Mutating a minibinder against a putative pre-16S rRNA nuclease

The surface this binder covers is a patch of beta strands, bordered by a loop and part of a helix, on a putative pre-16S rRNA nuclease from Gammaproteobacteria. It mixes aromatic and aliphatic side chains with polar and charged ones, and the 65-residue binder lays its first helix across it. All structures and outcomes here are computed predictions, with nothing measured in an assay.

Target sequence: MNNYFLLGIDYGQKKSGLAIGQSITKSCRPLKIIYNNLLDEIEATVLEWDIKIIIIGYPEYKKEGKIQKKIKLLSEEIKTRINNQIKIILHNEALTSEMAKSKFKEMRNKGLTKKKLSDYDDISASIILQSWVNENIID

Starting binder: QPLSREERMKRIEDLIIELRFELRMLDYQERQGEVGPDDPPTFRMAKETIRALIEILEELLRALQ

Folding the sequences together gives this model.
Amino acid sequence: MNNYFLLGIDYGQKKSGLAIGQSITKSCRPLKIIYNNLLDEIEATVLEWDIKIIIIGYPEYKKEGKIQKKIKLLSEEIKTRINNQIKIILHNEALTSEMAKSKFKEMRNKGLTKKKLSDYDDISASIILQSWVNENIID
Amino acid sequence: QPLSREERMKRIEDLIIELRFELRMLDYQERQGEVGPDDPPTFRMAKETIRALIEILEELLRALQ
Repeated sequence: MNNYFLLGIDYGQKKSGLAIGQSITKSCRPLKIIYNNLLDEIEATVLEWDIKIIIIGYPEYKKEGKIQKKIKLLSEEIKTRINNQIKIILHNEALTSEMAKSKFKEMRNKGLTKKKLSDYDDISASIILQSWVNENIID
Repeated sequence: QPLSREERMKRIEDLIIELRFELRMLDYQERQGEVGPDDPPTFRMAKETIRALIEILEELLRALQ
């Protein structure tokens, strides 16, 4: 049984979160928050960790909006520029994950959290990735 | 419920895998300049401790084989 690494992505227009998971123990860890040059940072991470699978959170609404279109575009950009053999999965993340992100961002905007309190995006990426690995990697 | 030999070996193997993942994370964060803001010596001690644990667990695993 060979261990391999997975990359979780919580995409956002202003910033995105990255997380790393590994296949054998299914543990997932937040890695970093990306403010600029997302595709370059994804490429660097794929090379550093030899990523085999990328899981991108995909909010599923009744109709497709701008965010979903950008996530699909990101998926195609990764395949085209980085590695067309890499497996990319758009994982339907529950509304609870989206609501948790919105609530955390609301608290920041209202000054209820201080600057040293973490940005949420890399933690959200690890939650998205953990959800997928728990459902799809069979022991 | 005592663990079988195979179950004990699996748990040790998984722990080694987790420790190696943690060590690789720490190495990555160090290269990114994300060493904890307060204490580089504590960061180095954590890595040295993890390496020592891996060595001990590898010896234990060999003894169980």

At the outset, binder F21 sits against target F5, I20, Q22, R29 and W49, while binder R31 forms a salt bridge with target E48. Every mutation is in the binder, and each trial is compared with the parent, the best design up to that point.

Trial 1 makes E22Y and R24I. E22 forms a salt bridge with target R29, while R24 hydrogen-bonds to the backbone of target E48 and lies against W49. Predicted binding is much weaker. The tyrosine still touches R29 and the isoleucine W49, but both polar interactions are gone, suggesting that packing alone cannot replace them.

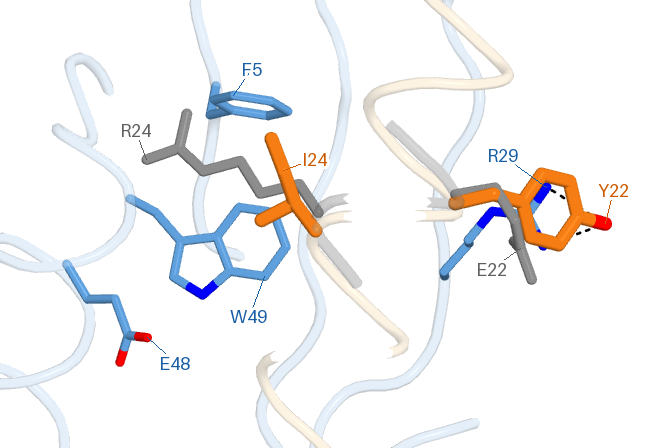
R24I and E22Y near target R29, E48 and W49, with old side chains in gray, new ones in orange and target residues in blue. Here and below, any dashes link polar atoms that lie close in one sampled model; some don't hold up in repeat predictions, and the text doesn't count them.

Trial 2 pairs I17Y with E22N, replacing an isoleucine that rests on target I24 and T25 and the glutamate paired with target R29. The pair is predicted to be neutral and is not kept. Y17 hydrogen-bonds to target N3 and touches Q22 and I24, while N22 hydrogen-bonds to R29. The changes may each be small, or may cancel.

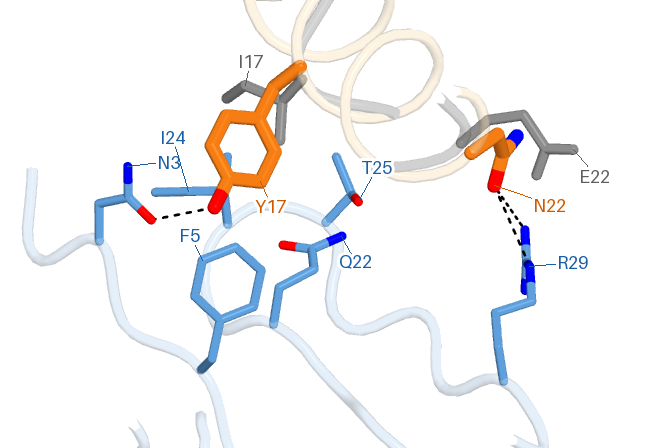
I17Y and E22N with target N3, Q22, I24 and R29.

Trial 3 combines I17F, beside that same target loop, with Y28F. Y28 touches target L31, E48 and W49 and hydrogen-bonds to K32. The design scores below the parent. F17 reaches target N3, F5, Q22 and I24, but F28 touches only L31 and K32, and target K32 loses its hydrogen bonds to binder positions 28 and 32. The missing hydroxyl is a plausible cause, though it is not isolated.

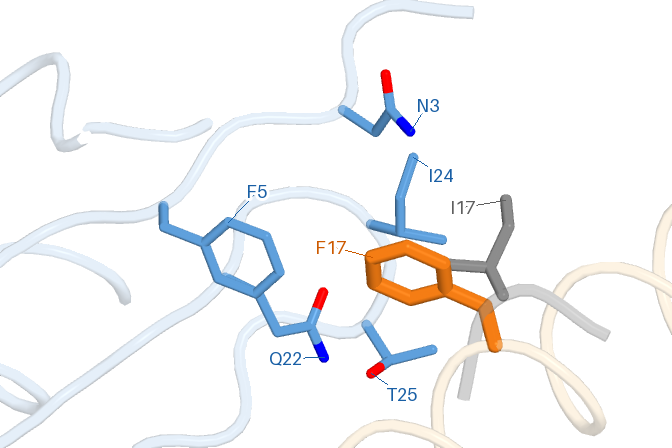
I17F with target N3, F5, Q22 and I24.

Trial 4 introduces R24I and M25I. R24 holds target E48 and W49, and M25 lies across target R29, L31 and W49. The predicted effect is strongly negative, and the binder can no longer be placed reliably. Losing the arginine's hydrogen bond could contribute, as could putting adjacent beta-branched residues in a helix.

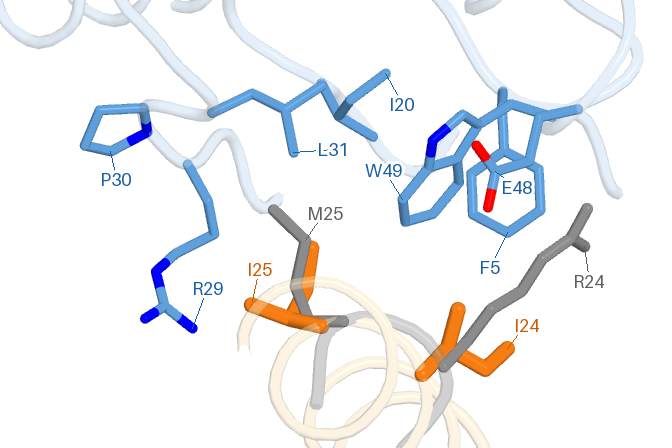
M25I and R24I with target R29, L31, E48 and W49.

Trial 5 makes D14L and I17Y, where D14 touches target T25 and I17 touches both I24 and T25. Predicted binding is stronger, and this design becomes the parent. L14 covers I24 and T25, while Y17 meets target N3 and I24 and makes a backbone hydrogen bond to Q22. Leucine probably suits the nonpolar I24 better than aspartate does. I17Y brought no net gain in trial 2, but the two mutations may work together here.

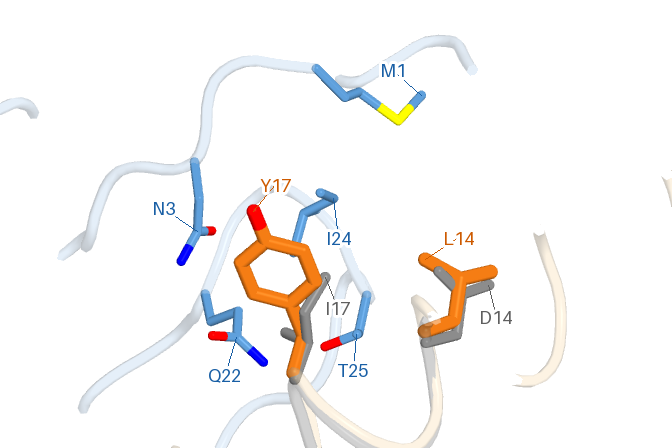
I17Y and D14L with target N3, Q22, I24 and T25.

Trial 6 brings E18K, E22D, R24E and Q32W. On the target, E18 engages T25 and S27, E22 pairs with R29, R24 holds E48 and W49, and Q32 hydrogen-bonds to K32. The set is predicted to be highly deleterious, and no dependable complex emerges. Charge repulsion is one possibility, since the parent's arrangement would put lysine near target R29 and glutamate near target E48.

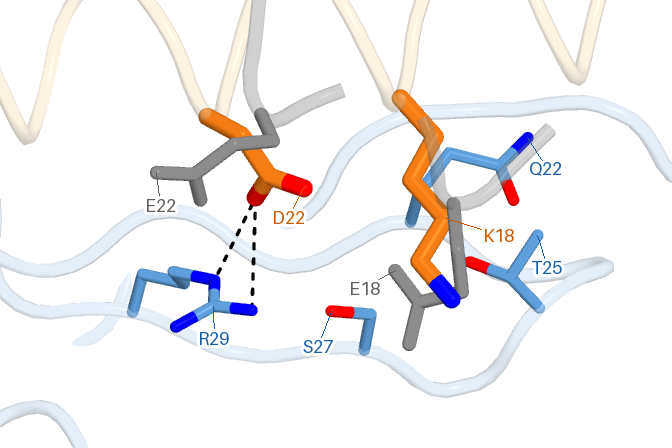
E18K and E22D with target T25, S27 and R29.

Trial 7 makes Q1H, M25V, Q29H and P40L. Of the old residues, only M25 steadily touches the target, at R29, L31 and W49. The design scores above the parent, and all four mutations are carried forward. V25 keeps only R29, while H29 picks up L31. Binder L14 and Y17 gain target M1 and F21 gains S27, though L14 leaves T25 and Y28 loses W49 and its bond to K32. The helix may settle a little differently, but no single mutation can take the credit.

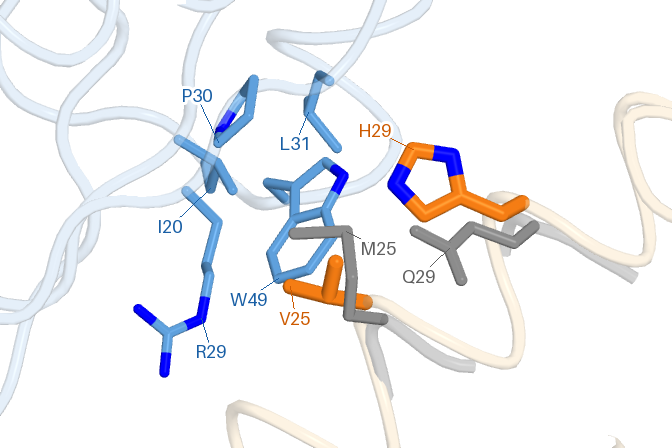
M25V and Q29H with target R29, L31 and W49.

Trial 8 combines E13M, E18D, F21Y and R24Q. In this parent, E13 touches target M1, and E18 bonds to target T25, S27 and R29. F21 nestles between the target's strands and W49, and R24 still holds the E48 backbone. Predicted binding is far weaker, with no trustworthy placement. A hydroxyl may fit poorly in the crowded site of F21, and the shorter side chains at 18 and 24 may miss their partners.

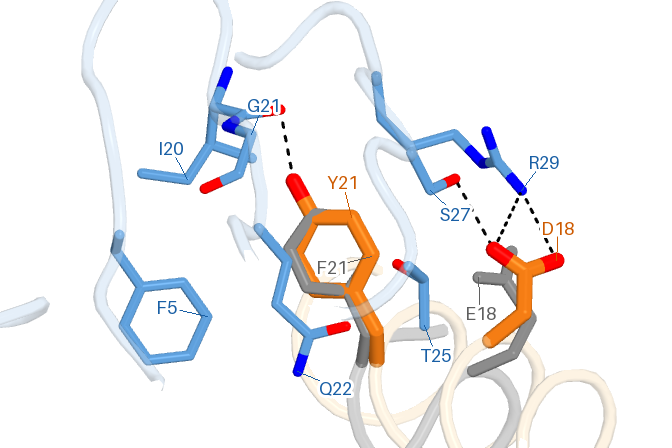
F21Y and E18D with target F5, I20, T25, S27 and R29.

Trial 9 makes E13K, at the contact with target M1, and K47R, which lies in the second helix without a steady target partner. Predicted binding is about unchanged, so the parent stays. Neither new residue holds a lasting contact, suggesting that the touch between E13 and M1 is dispensable.

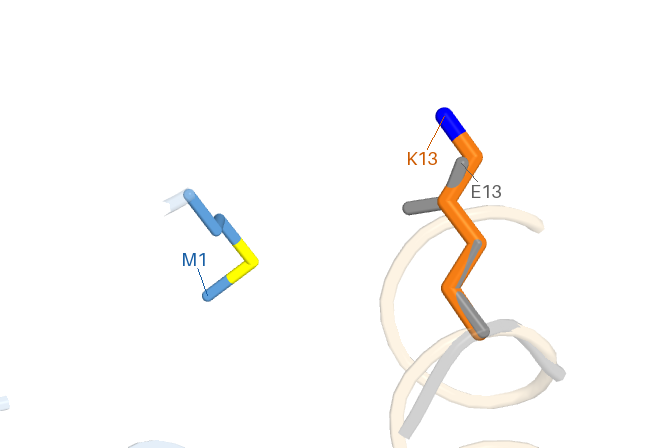
E13K with target M1.

Trial 10 joins E13K to E22N, changing the glutamates that meet target M1 and R29. The design scores level with the parent and is not kept. K13 touches M1 this time, and N22 hydrogen-bonds to R29. As in trial 2, a neutral polar group appears able to stand in for this salt bridge.

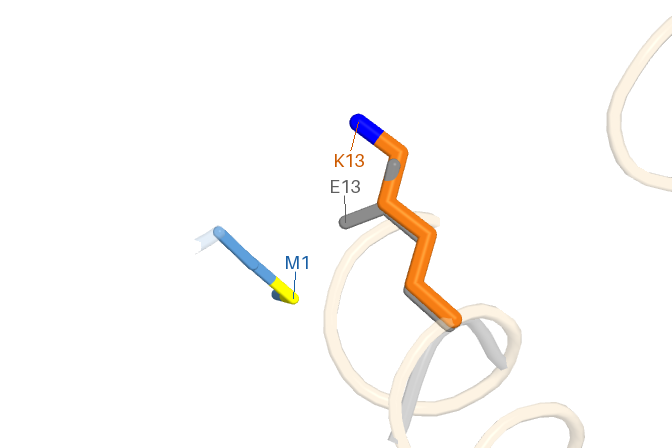
E13K beside target M1.

Trial 11 introduces K10H and E59A. K10 rests on target M1, while E59 has no regular contact with the target. The predicted effect is neutral, leaving the parent in place. H10 also rests on M1 and A59 stays out of the interface, so neither original charge seems essential.

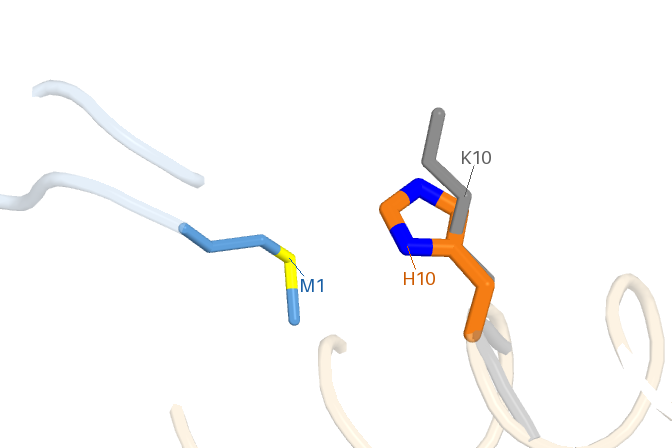
K10H with target M1.

Trial 12 makes Y17R and E18Q. Y17 lies against target M1, N3 and I24 and has its backbone bond to Q22, while E18 bonds to target T25, S27 and R29. The design scores far below the parent. R17 retains only I24, and Q18 touches T25 and bonds to S27 without the salt bridge. Binder residues 10, 13 and 14 also lose M1. Arginine may be a poor substitute for the ring's broad face, though this trial alone cannot separate the mutations.

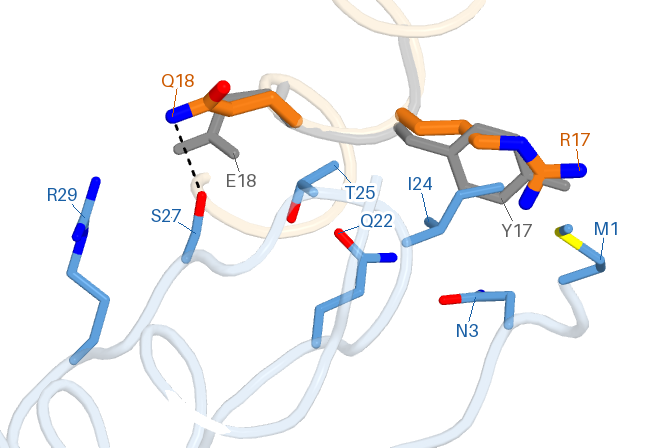
Y17R and E18Q with target M1, N3, I24, S27 and R29.

Trial 13 combines K10V, E13I, Y17E and R24K. The first three old residues share target M1, with Y17 also meeting N3, Q22 and I24, and R24 holds target E48 and W49. The predicted effect is negative. V10 and I13 keep M1, while E17 keeps Q22 and I24 but loses M1 and N3. K24 touches W49 without bonding to E48. The losses at 17 and 24 are the likelier causes, and positive charge alone does not seem to reproduce the arginine's role.

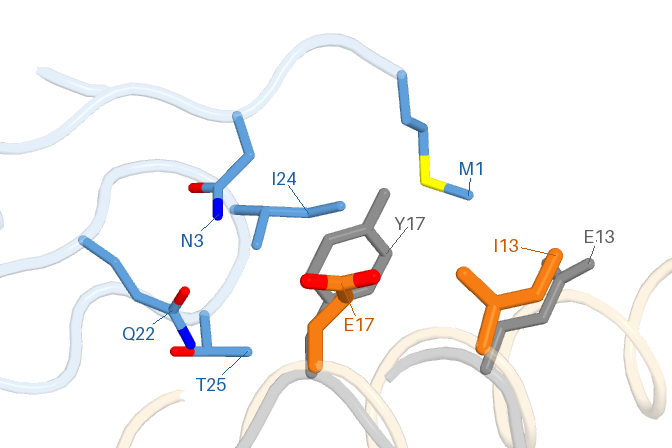
Y17E and E13I with target M1, N3, Q22 and I24.

Trial 14 makes Y17N and E18T, replacing the ring on target M1, N3 and I24 and the carboxylate on target T25, S27 and R29. The pair is predicted to be strongly deleterious. N17 keeps only I24, T18 merely grazes T25 and S27, and the neighbouring contacts with M1 disappear. Both side chains are probably too short to span their sites.

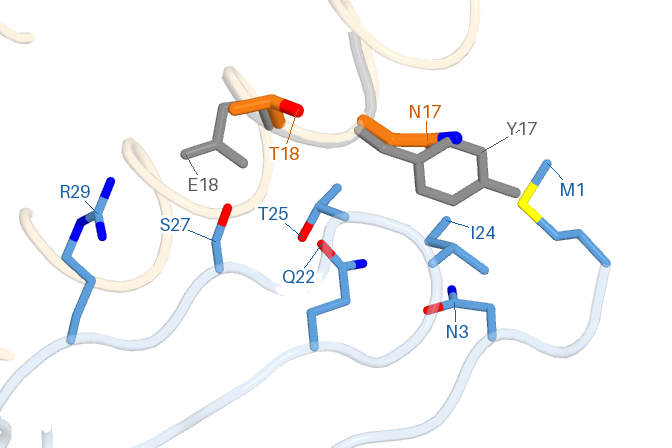
Y17N and E18T with target M1, I24, T25 and S27.

Trial 15 pairs Y17S with Y28W. Y17 covers target M1, N3 and I24, and Y28 touches target L31 and E48. Predicted binding is weaker. S17 retains just the backbone bond to target Q22, whereas W28 keeps both partners and adds target K32. Lost packing at 17 is the simpler explanation, although the bulkier tryptophan may have its own cost.

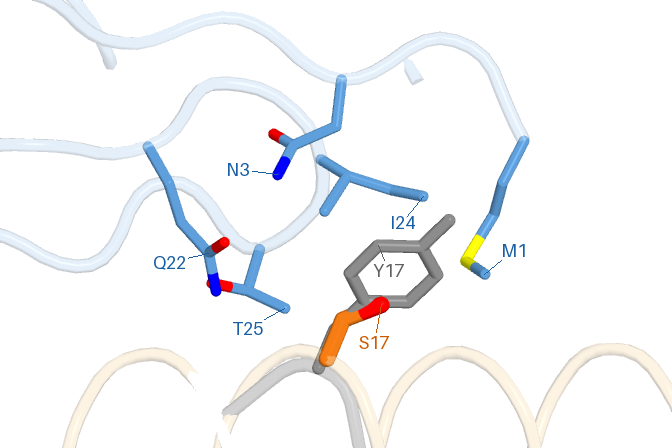
Y17S with target M1, N3, Q22 and I24.

Trial 16 makes E18Q and E34D. E18 bonds to target T25, S27 and R29, and E34, in a binder loop, only brushes target L31. The design scores about the same as the parent, which is retained. D34 remains marginal, and Q18 touches T25 and bonds to S27. Binder residues 13, 14 and 17 lose target M1 at no evident cost. This points to Y17R as the main problem in trial 12, probably for reasons beyond the loss of M1.

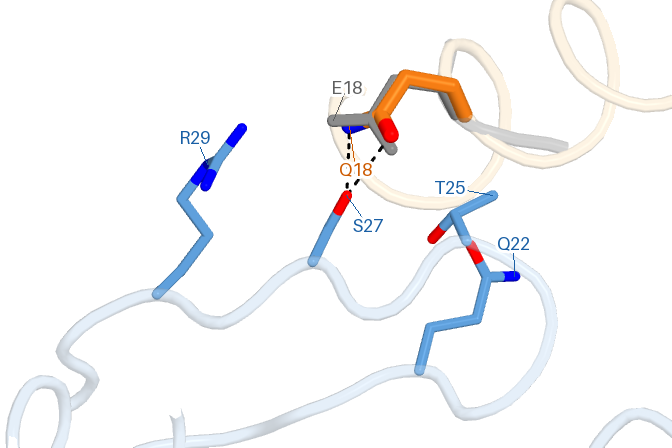
E18Q with target T25, S27 and R29.

Trial 17 introduces R24P and H29I, where R24 holds target E48 and W49 and H29 leans on target L31. The predicted effect is strongly negative, and the binder's position becomes uncertain. Proline probably distorts the contact helix as well as removing the arginine's interactions, but the share due to H29I is unknown.

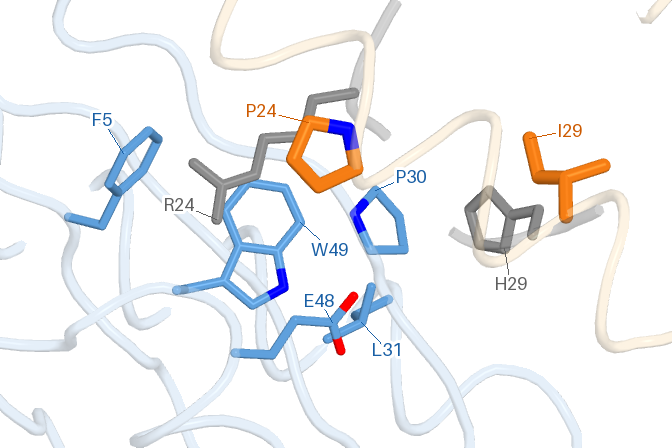
R24P and H29I with target L31, E48 and W49.

The best design overall comes from trial 7 and carries Q1H, D14L, I17Y, M25V, Q29H and P40L. It scores far above the starting binder, and its interface is modelled with confidence.

Final binder: HPLSREERMKRIELLIYELRFELRVLDYHERQGEVGPDDLPTFRMAKETIRALIEILEELLRALQ

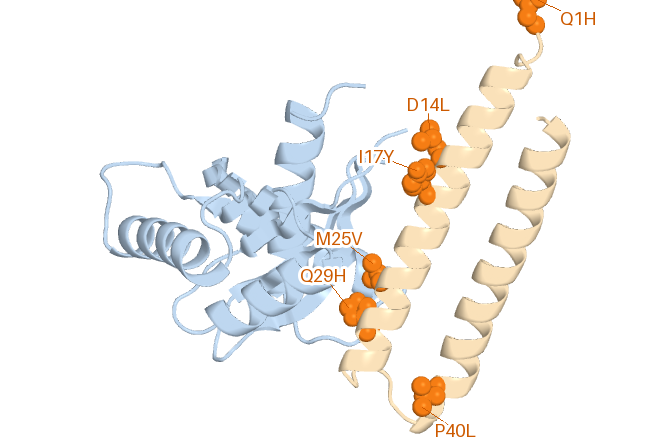
The final complex, with the target in pale blue, the binder in pale orange and side chains that differ from the start as orange spheres.

For this target, the predictions favor one intact helix with phenylalanine at binder position 21, seated against the target's strands and W49. They favor arginine at 24, which both lies on target W49 and bonds to the E48 backbone. Every design replacing it scores lower, although each also carries other mutations. Toward one end, leucine at 14 and tyrosine at 17 cover target I24, with the tyrosine also reaching N3 and Q22. Toward the other, binder V25 meets target R29, Y28 and H29 cover target L31, and R31 and Q32 bond to target E48 and K32, respectively.

Binder positions 18 and 22 appear to need polar groups that reach target S27 and R29. Glutamate serves at both, and either glutamine at 18 or asparagine at 22 is tolerated. Positions 10, 13, 34, 47 and 59 also accept some change. The predictions disfavor combinations that put small or charged residues at 17, shorten 18 or reverse its charge, add a hydroxyl at 21, remove the one at 28, or give up the arginine at 24.